# Tuning a minibinder against a Listeria DUF1643 protein

A lone tryptophan sits among the strands of the site examined here, on a DUF1643 domain-containing protein from Listeria. All structures and binding outcomes below were computed predictions, not measurements.

Target sequence: MSEIVERKIAVEFEENRKYRYSWSISYESDSSLPHDLLVIMMNPSKADESGPDRTIKKIMDWNKDKRLCENSSYKSIIIMNISPLVETDSKKALNVFIKNEIPCDILKGNLSKLACEISEVKNIIIAWGIIGDKIFREVLEKYPNNEQVKCLVSALKEKVSARYVKCLEMNETTTTFRHPRRAWEDDKKENFIKTVEQEDFPALYGDQK

Starting binder: MSASSPYRFRLESEDGRLFKFRFFRDDGEILVAATVERDGDTLVVFLRFPSSVSDEEMEEIIARIISEVLPDLR

The predicted pose of the binder on its target:
């Protein structure tokens, strides 16, 4: 008998696709919230005719190969970013953010959606790289009294304490969460995903002694 | 439809914010039925593949939907 394979993809854009709040895929037809896995990166890149963003495809391949969760694959993945700006060049994305060129309501909307998702999921991978770390620090420095930023910080700290936050971190000299493009995969399969401790997250908790 | 694309798709119906597409190979074999719901700037795509479609083909069709179908739906 023939079988039907179902997929659900959801994409949230803003301002004529200049900003993307989320991209998600569900491998089951009944895709009620919450998502199984949240991956937080720096900013979305432009899609092109060669298919999905290489980063998204890499995450999907890792999930299929059971590398993101021991002996299993997540049934749904949502990808979000510290910056909602669709831009392939990460240095340009950083410059746009530093120059305050993202409309305030779009930035607040992105942070609110991110905080909400963090609060709802049990499995979080932070993978925003060196530039994402700079953007995150800028958010905390520029908007310390912003309600959405306070919610984001509180949600992250709660999930770190619950040991639900992971990263692709590979060595002790790195204080930023590796981006999938820069992930170290050669023979370190057991160390591919690391649980984030407070000392691994100085941008959130401050420098440790 | 682009002549450089190995897969073709066709809008079969449009009813308010629902768009139904069919993807097929050059030989006419139907690869997927796609329903796209638009609610403002939010797009939700439901895909139903026959089991004969390989994982690689599914990923390529998903990529094509993201790059070619979703941008044209305002």
């Amino acid at each position: 008998m023939s079988e039907i394979v179902e997929r659900k993809i959801a994409v949230e854009f803003e301002e004529n696709r200049k900003y993307r709040y989320s991209w998600s895929i569900s491998y089951e037809s009944d895709s009620s919230l919450p998502h199984d896995l949240l991956v937080i990166m720096m900013n979305p890149s432009k899609a092109d005719e060669s298919g999905p963003d290489r980063t998204i495809k890499k995450i999907m391949d890792w999930n299929k190969d059971k590398r993101l969760c021991e002996n299993s694959s997540y049934k749904s993945i949502i990808i979000m970013n510290i910056s909602p700006l669709v831009e392939t060049d990460s240095k340009k994305a950083l410059n746009v953010f530093i120059k305050n060129e993202i409309p305030c309501d779009i930035l607040k909307g992105n942070l609110s959606k991110l905080a909400c998702e963090i609060s709802e999921v049990k499995n979080i991978i932070i993978a925003w790289g060196i530039i994402g770390d700079k953007i995150f620090r800028e958010v905390l420095e520029k908007y310390p009294n912003n309600e959405q930023v306070k919610c984001l910080v509180s949600a992250l700290k709660e999930k770190v304490s619950a040991r639900y936050v992971k990263c692709l971190e590979m060595n002790e000299t790195t204080t930023t969460f590796r981006h999938p493009r820069r992930a170290w995969e050669d023979d370190k399969k057991e160390n591919f995903i690391k649980t984030v401790e407070q000392e691994d997250f100085p941008a959130l908790y401050g420098d440790q002694k | 439809m682009s002549a450089s694309s190995p897969y073709r798709f066709r809008l079969e119906s449009e009813d308010g914010r629902l768009f139904k597409f069919r993807f097929f190979r050059d030989d006419g074999e139907i690869l997927v039925a796609a329903t796209v719901e638009r609610d403002g700037d939010t797009l939700v795509v439901f895909l139903r593949f026959p089991s004969s479609v390989s994982d690689e083909e599914m990923e390529e069709i998903i990529a094509r939907i993201i790059s070619e179908v979703l941008p044209d739906l305002r």

The 74-residue binder paired its fourth strand and flanking loops, backbone to backbone, with target residues Glu3 to Phe13. Its first helix lay against the target's Ile9, Trp23 and Gly51.

## 1. A63L

Modelled with the target, the A63L design appeared to be a stronger binder. In the binder's helix, alanine had touched target Gly51, whereas leucine reached the target's Pro52, Ile56, Lys57 and Met60, probably burying more nonpolar surface. This became the working design.

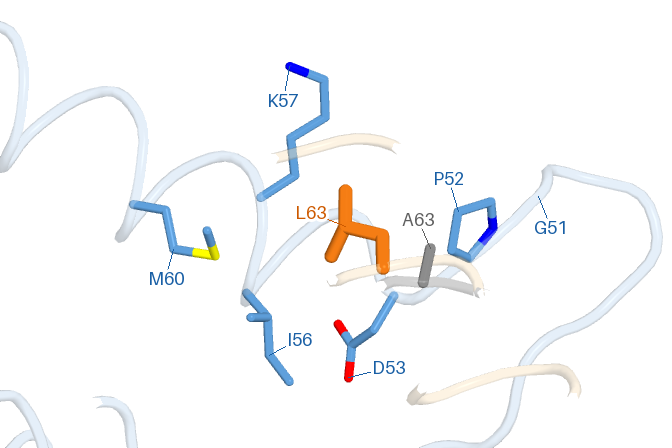
A63L, with the old side chain gray, the new one orange, and target residues including Pro52, Ile56 and Met60 blue. Here and below, any dashes link polar atoms that lie close in one sampled model; the text follows the consensus of the predictions, so the two can differ.

## 2. L63H

Carrying L63H, the binder was predicted to attach less firmly. Histidine traded leucine's packing for a hydrogen bond to the backbone of target Asp53, apparently poor compensation on a largely nonpolar patch. Leucine stayed.

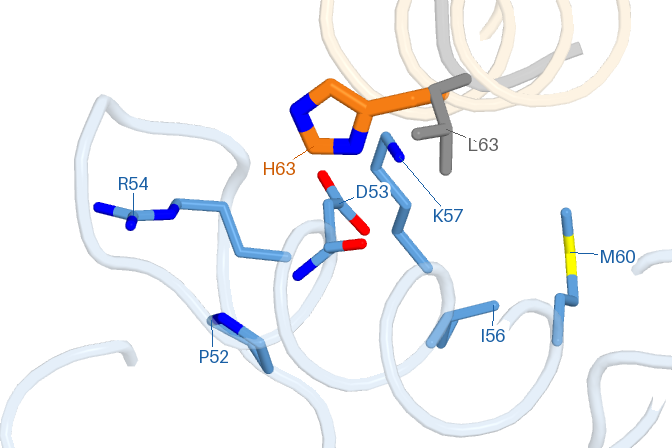
L63H beside target Asp53, Ile56 and Met60.

## 3. I62K

Given I62K, binding was expected to be greatly diminished. This helix isoleucine had rested against target Ile9. The lysine design could not be placed reliably, so the cost of burying a charge is only a likely explanation. Isoleucine was retained.

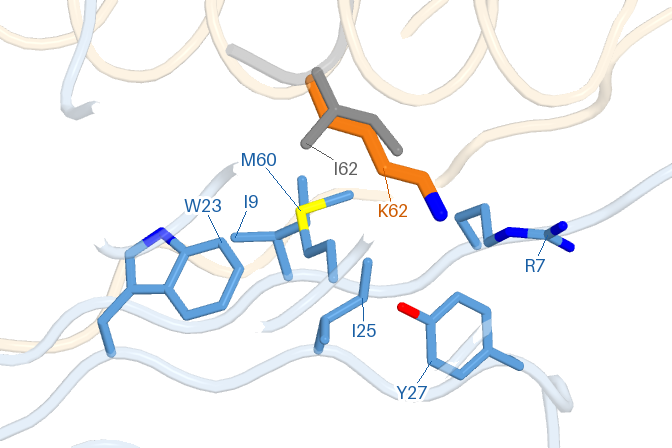
I62K laid onto the earlier pose, near target Ile9, Trp23 and Ile25.

## 4. D41R

Predicted affinity improved with D41R. This loop position kept its backbone hydrogen bond to target Phe13, while arginine packed against that residue and formed a salt bridge with target Glu14. Replacing an acid near a glutamate plausibly relieved repulsion, although arginine came close to target Lys113. The mutation joined the working design.

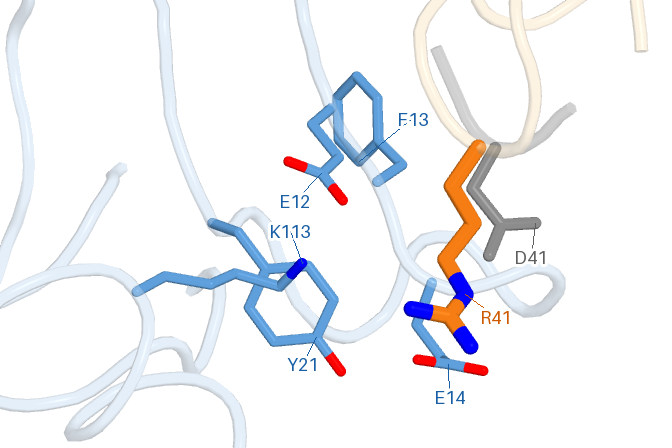
D41R near target Phe13, Glu14 and Lys113.

## 5. M58N

If tested, M58N would be expected to fall behind the working design. Methionine had reached from the helix to target Val5 and Arg7. The shorter, polar asparagine only grazed them, presumably leaving that strand less well covered, and was not kept.

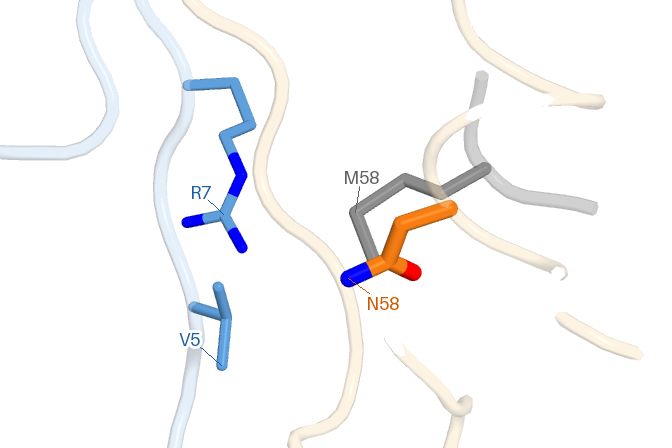
M58N beside target Val5 and Arg7.

## 6. L70N

With L70N, predicted binding went down sharply, and no dependable pose emerged. This helix leucine had hydrogen-bonded through its backbone to target Arg17. Asparagine could do the same, so that contact does not explain the loss; its polarity or weaker preference for helices might. Leucine remained.

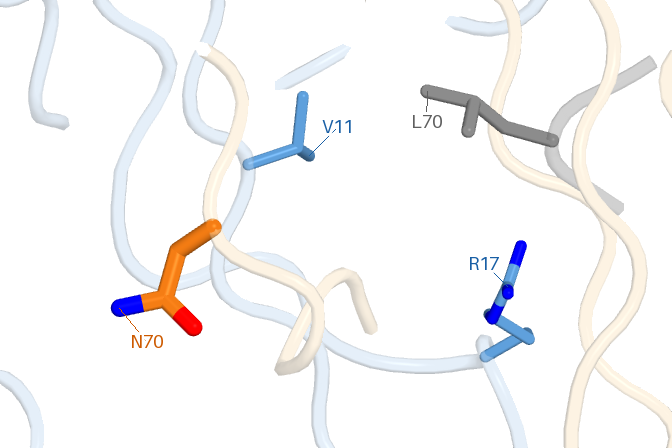
L70N laid onto the earlier pose, near target Val11 and Arg17.

## 7. V45M

The V45M design was modelled as a far weaker binder and was set aside. Valine had sat midway along the paired strand, sharing a backbone hydrogen bond with target Ile9. Methionine gave no trustworthy placement, leaving no new contacts to explain the drop.

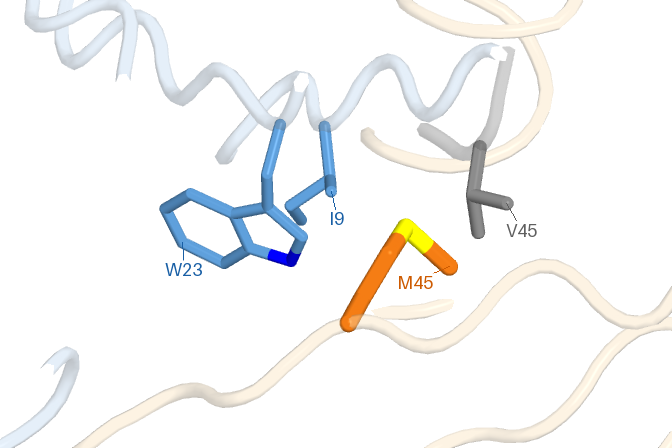
V45M laid onto the earlier pose, near target Ile9 and Trp23.

## 8. T42E/F49Y/M58L

Carrying T42E/F49Y/M58L, the binder was predicted to hold far less firmly. On its strand, position 42 only skimmed target Ala10 to Glu12 before and after, while Tyr49 added packing on target Val5 and Arg7 and a hydrogen bond to the latter. In its helix, Leu58 touched target Arg7 but lost Val5. Binder Leu47 and Ile66 also came off target Ile9. This design alone could not apportion blame, and none of the mutations was kept.

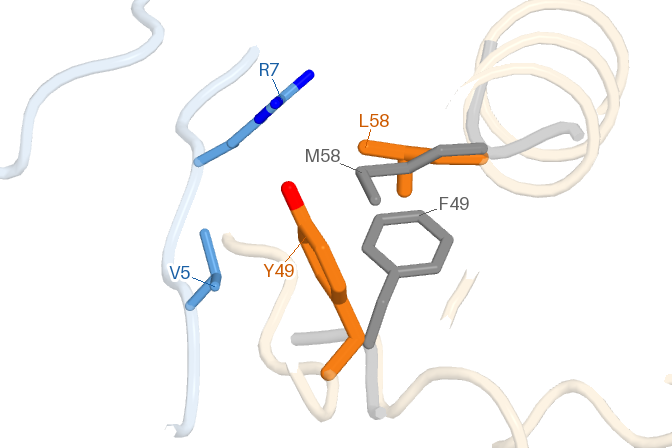
F49Y and M58L beside target Val5 and Arg7.

## 9. S51G/E59N/P71R

Given S51G/E59N/P71R, binding was expected to improve. In the binder's helix, Glu59 had lain near the like-charged target Asp61; asparagine instead hydrogen-bonded to it and to the backbone of target Met60. Binder Gly51 preserved the loop's backbone bond to target Glu3, and binder Arg71 only brushed target Asp48 and Glu49. Elsewhere, binder Leu63 reached target Trp23.

Exchanging repulsion for hydrogen bonds is an attractive explanation, but E59N was never tried alone. All three mutations entered the working design.

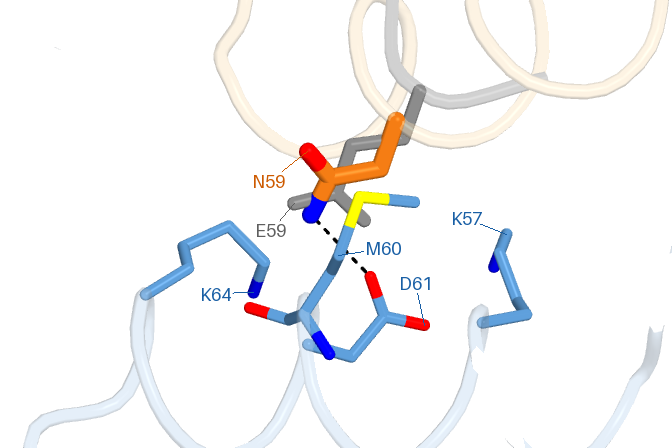
E59N among target Lys57, Met60, Asp61 and Lys64.

## 10. D26G

Predicted affinity was essentially unaltered by D26G. Neither residue at this loop position made lasting contact with the target. A hydrogen bond from binder Ser67 to the backbone of target Ala47 disappeared without evident cost. Aspartate stayed.

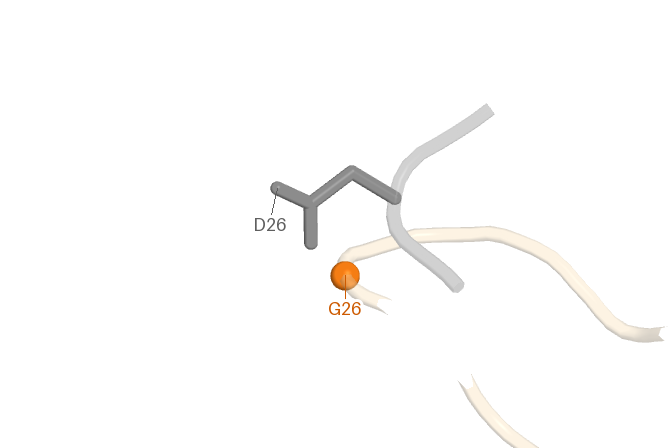
D26G, with no target residue near enough to be drawn.

## 11. V45F

If tested, V45F would be expected to come out about level with the working design. Phenylalanine kept the backbone bond to target Ile9 and added packing there, but binder Asp55 and Glu60 lost their salt bridges to target Arg7 and Lys57, perhaps offsetting the gain. Bulk alone thus seems unlikely to explain the methionine result, although the working design had since changed. Valine was retained.

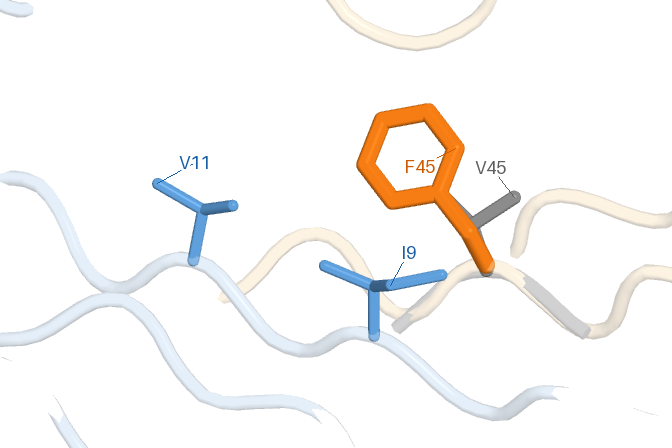
V45F beside target Ile9 and Val11.

## 12. F49Y

With F49Y alone, predicted binding fell steeply. Phenylalanine had packed against target Arg7; tyrosine again added a hydrogen bond to it and packing on target Val5. Meanwhile, binder Leu47 left target Ile9, binder Met58 left target Val5, and binder Asp55 lost its salt bridge to target Arg7. Accommodating the hydroxyl apparently disturbed its neighbours, which may also account for design 8. Phenylalanine stayed.

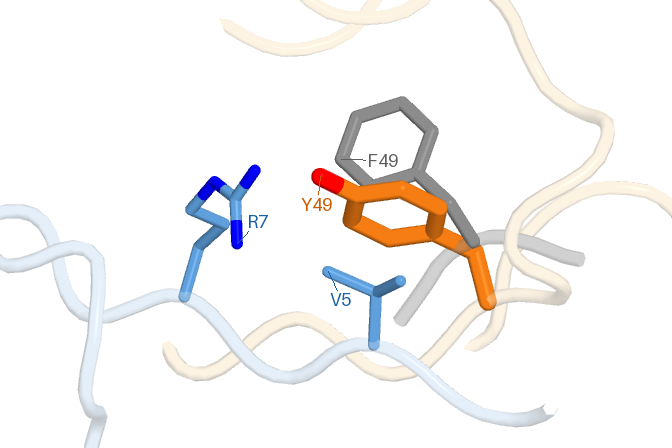
F49Y beside target Val5 and Arg7.

## 13. R41Q

In the model, the R41Q design seemed little different as a binder. Glutamine kept the backbone bond to target Phe13 but gave up the packing and the salt bridge with target Glu14. The gain in design 4 therefore probably owed more to removing aspartate than to adding a positive charge. The working design kept arginine.

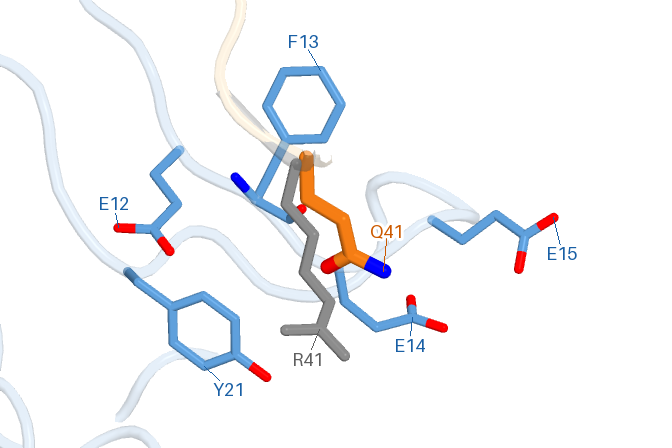
R41Q near target Phe13 and Glu14.

## 14. N59R

Carrying N59R, the binder was predicted to attach much less firmly. Asparagine's hydrogen bonds to target Met60 and Asp61 vanished, and arginine found no stable partner. The pose shifted, and even binder Arg41 lost its bonds to target Phe13 and Glu14. A long, positive side chain may fit poorly near target Lys57 and Lys64. Asparagine remained.

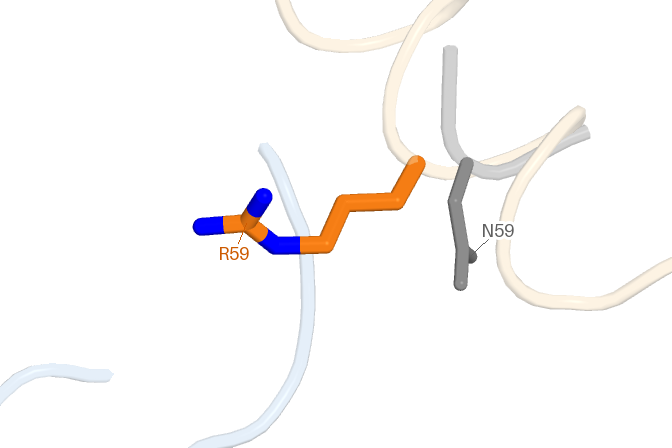
N59R, with the old binder laid onto the new pose and no target residue near enough to be drawn.

## 15. V44S

Given V44S, binding was expected to stay about the same. This strand valine had leaned on target Lys8, which serine hardly reached, suggesting that the contact contributed little. The mutation was not adopted.

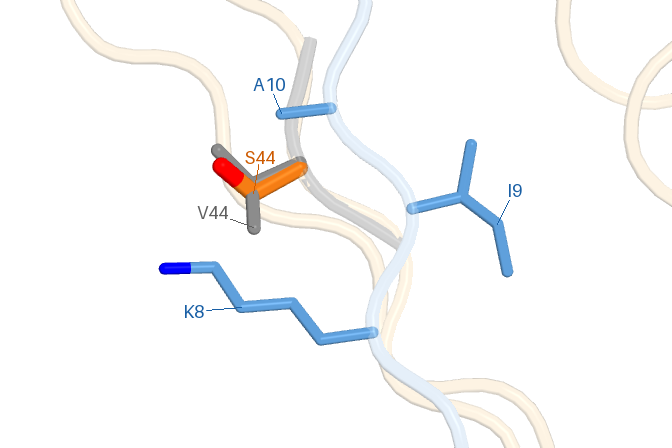
V44S near target Lys8, Ile9 and Ala10.

## What this target wants from a binder

The best was design 9, carrying D41R/S51G/E59N/A63L/P71R, and it was predicted to bind far better than the starting binder.

Final sequence: MSASSPYRFRLESEDGRLFKFRFFRDDGEILVAATVERDGRTLVVFLRFPGSVSDEEMNEIILRIISEVLRDLR

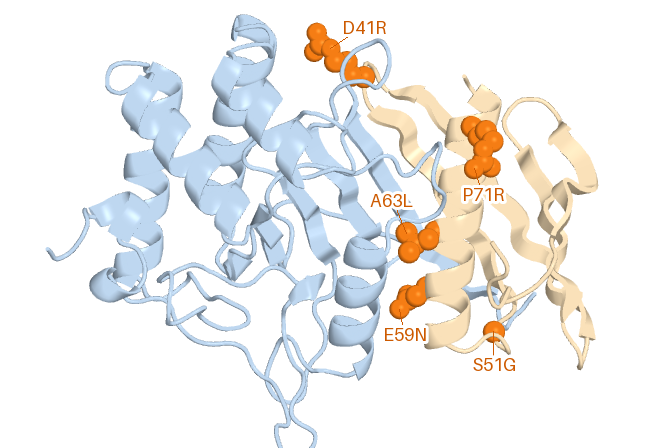
The final complex, with the target pale blue, the binder pale orange, and side chains that differ from the start as orange spheres.

The predictions favored a strand paired along target Glu3 to Phe13, backed by a helix with a nonpolar face. On that binder helix, they favored Leu63 against the target's Trp23, Pro52, Ile56 and Met60, along with Ile62 against target Ile9, Met58 over target Val5, and Leu70 by target Phe13. The polar or charged replacement tried at each lowered predicted binding.

On the binder strand, position 49 favored phenylalanine over tyrosine, despite tyrosine's extra hydrogen bond. Position 45 accepted valine or phenylalanine, both good strand formers, but not methionine. Binder positions 26 and 44 tolerated the smaller residues tried.

Near the target's acids, the predictions favored avoiding like charges: arginine or glutamine served at binder position 41, and asparagine appeared to suit position 59, though its benefit over glutamate was not isolated. An opposite charge was no guarantee, since arginine at binder position 59 greatly weakened predicted binding.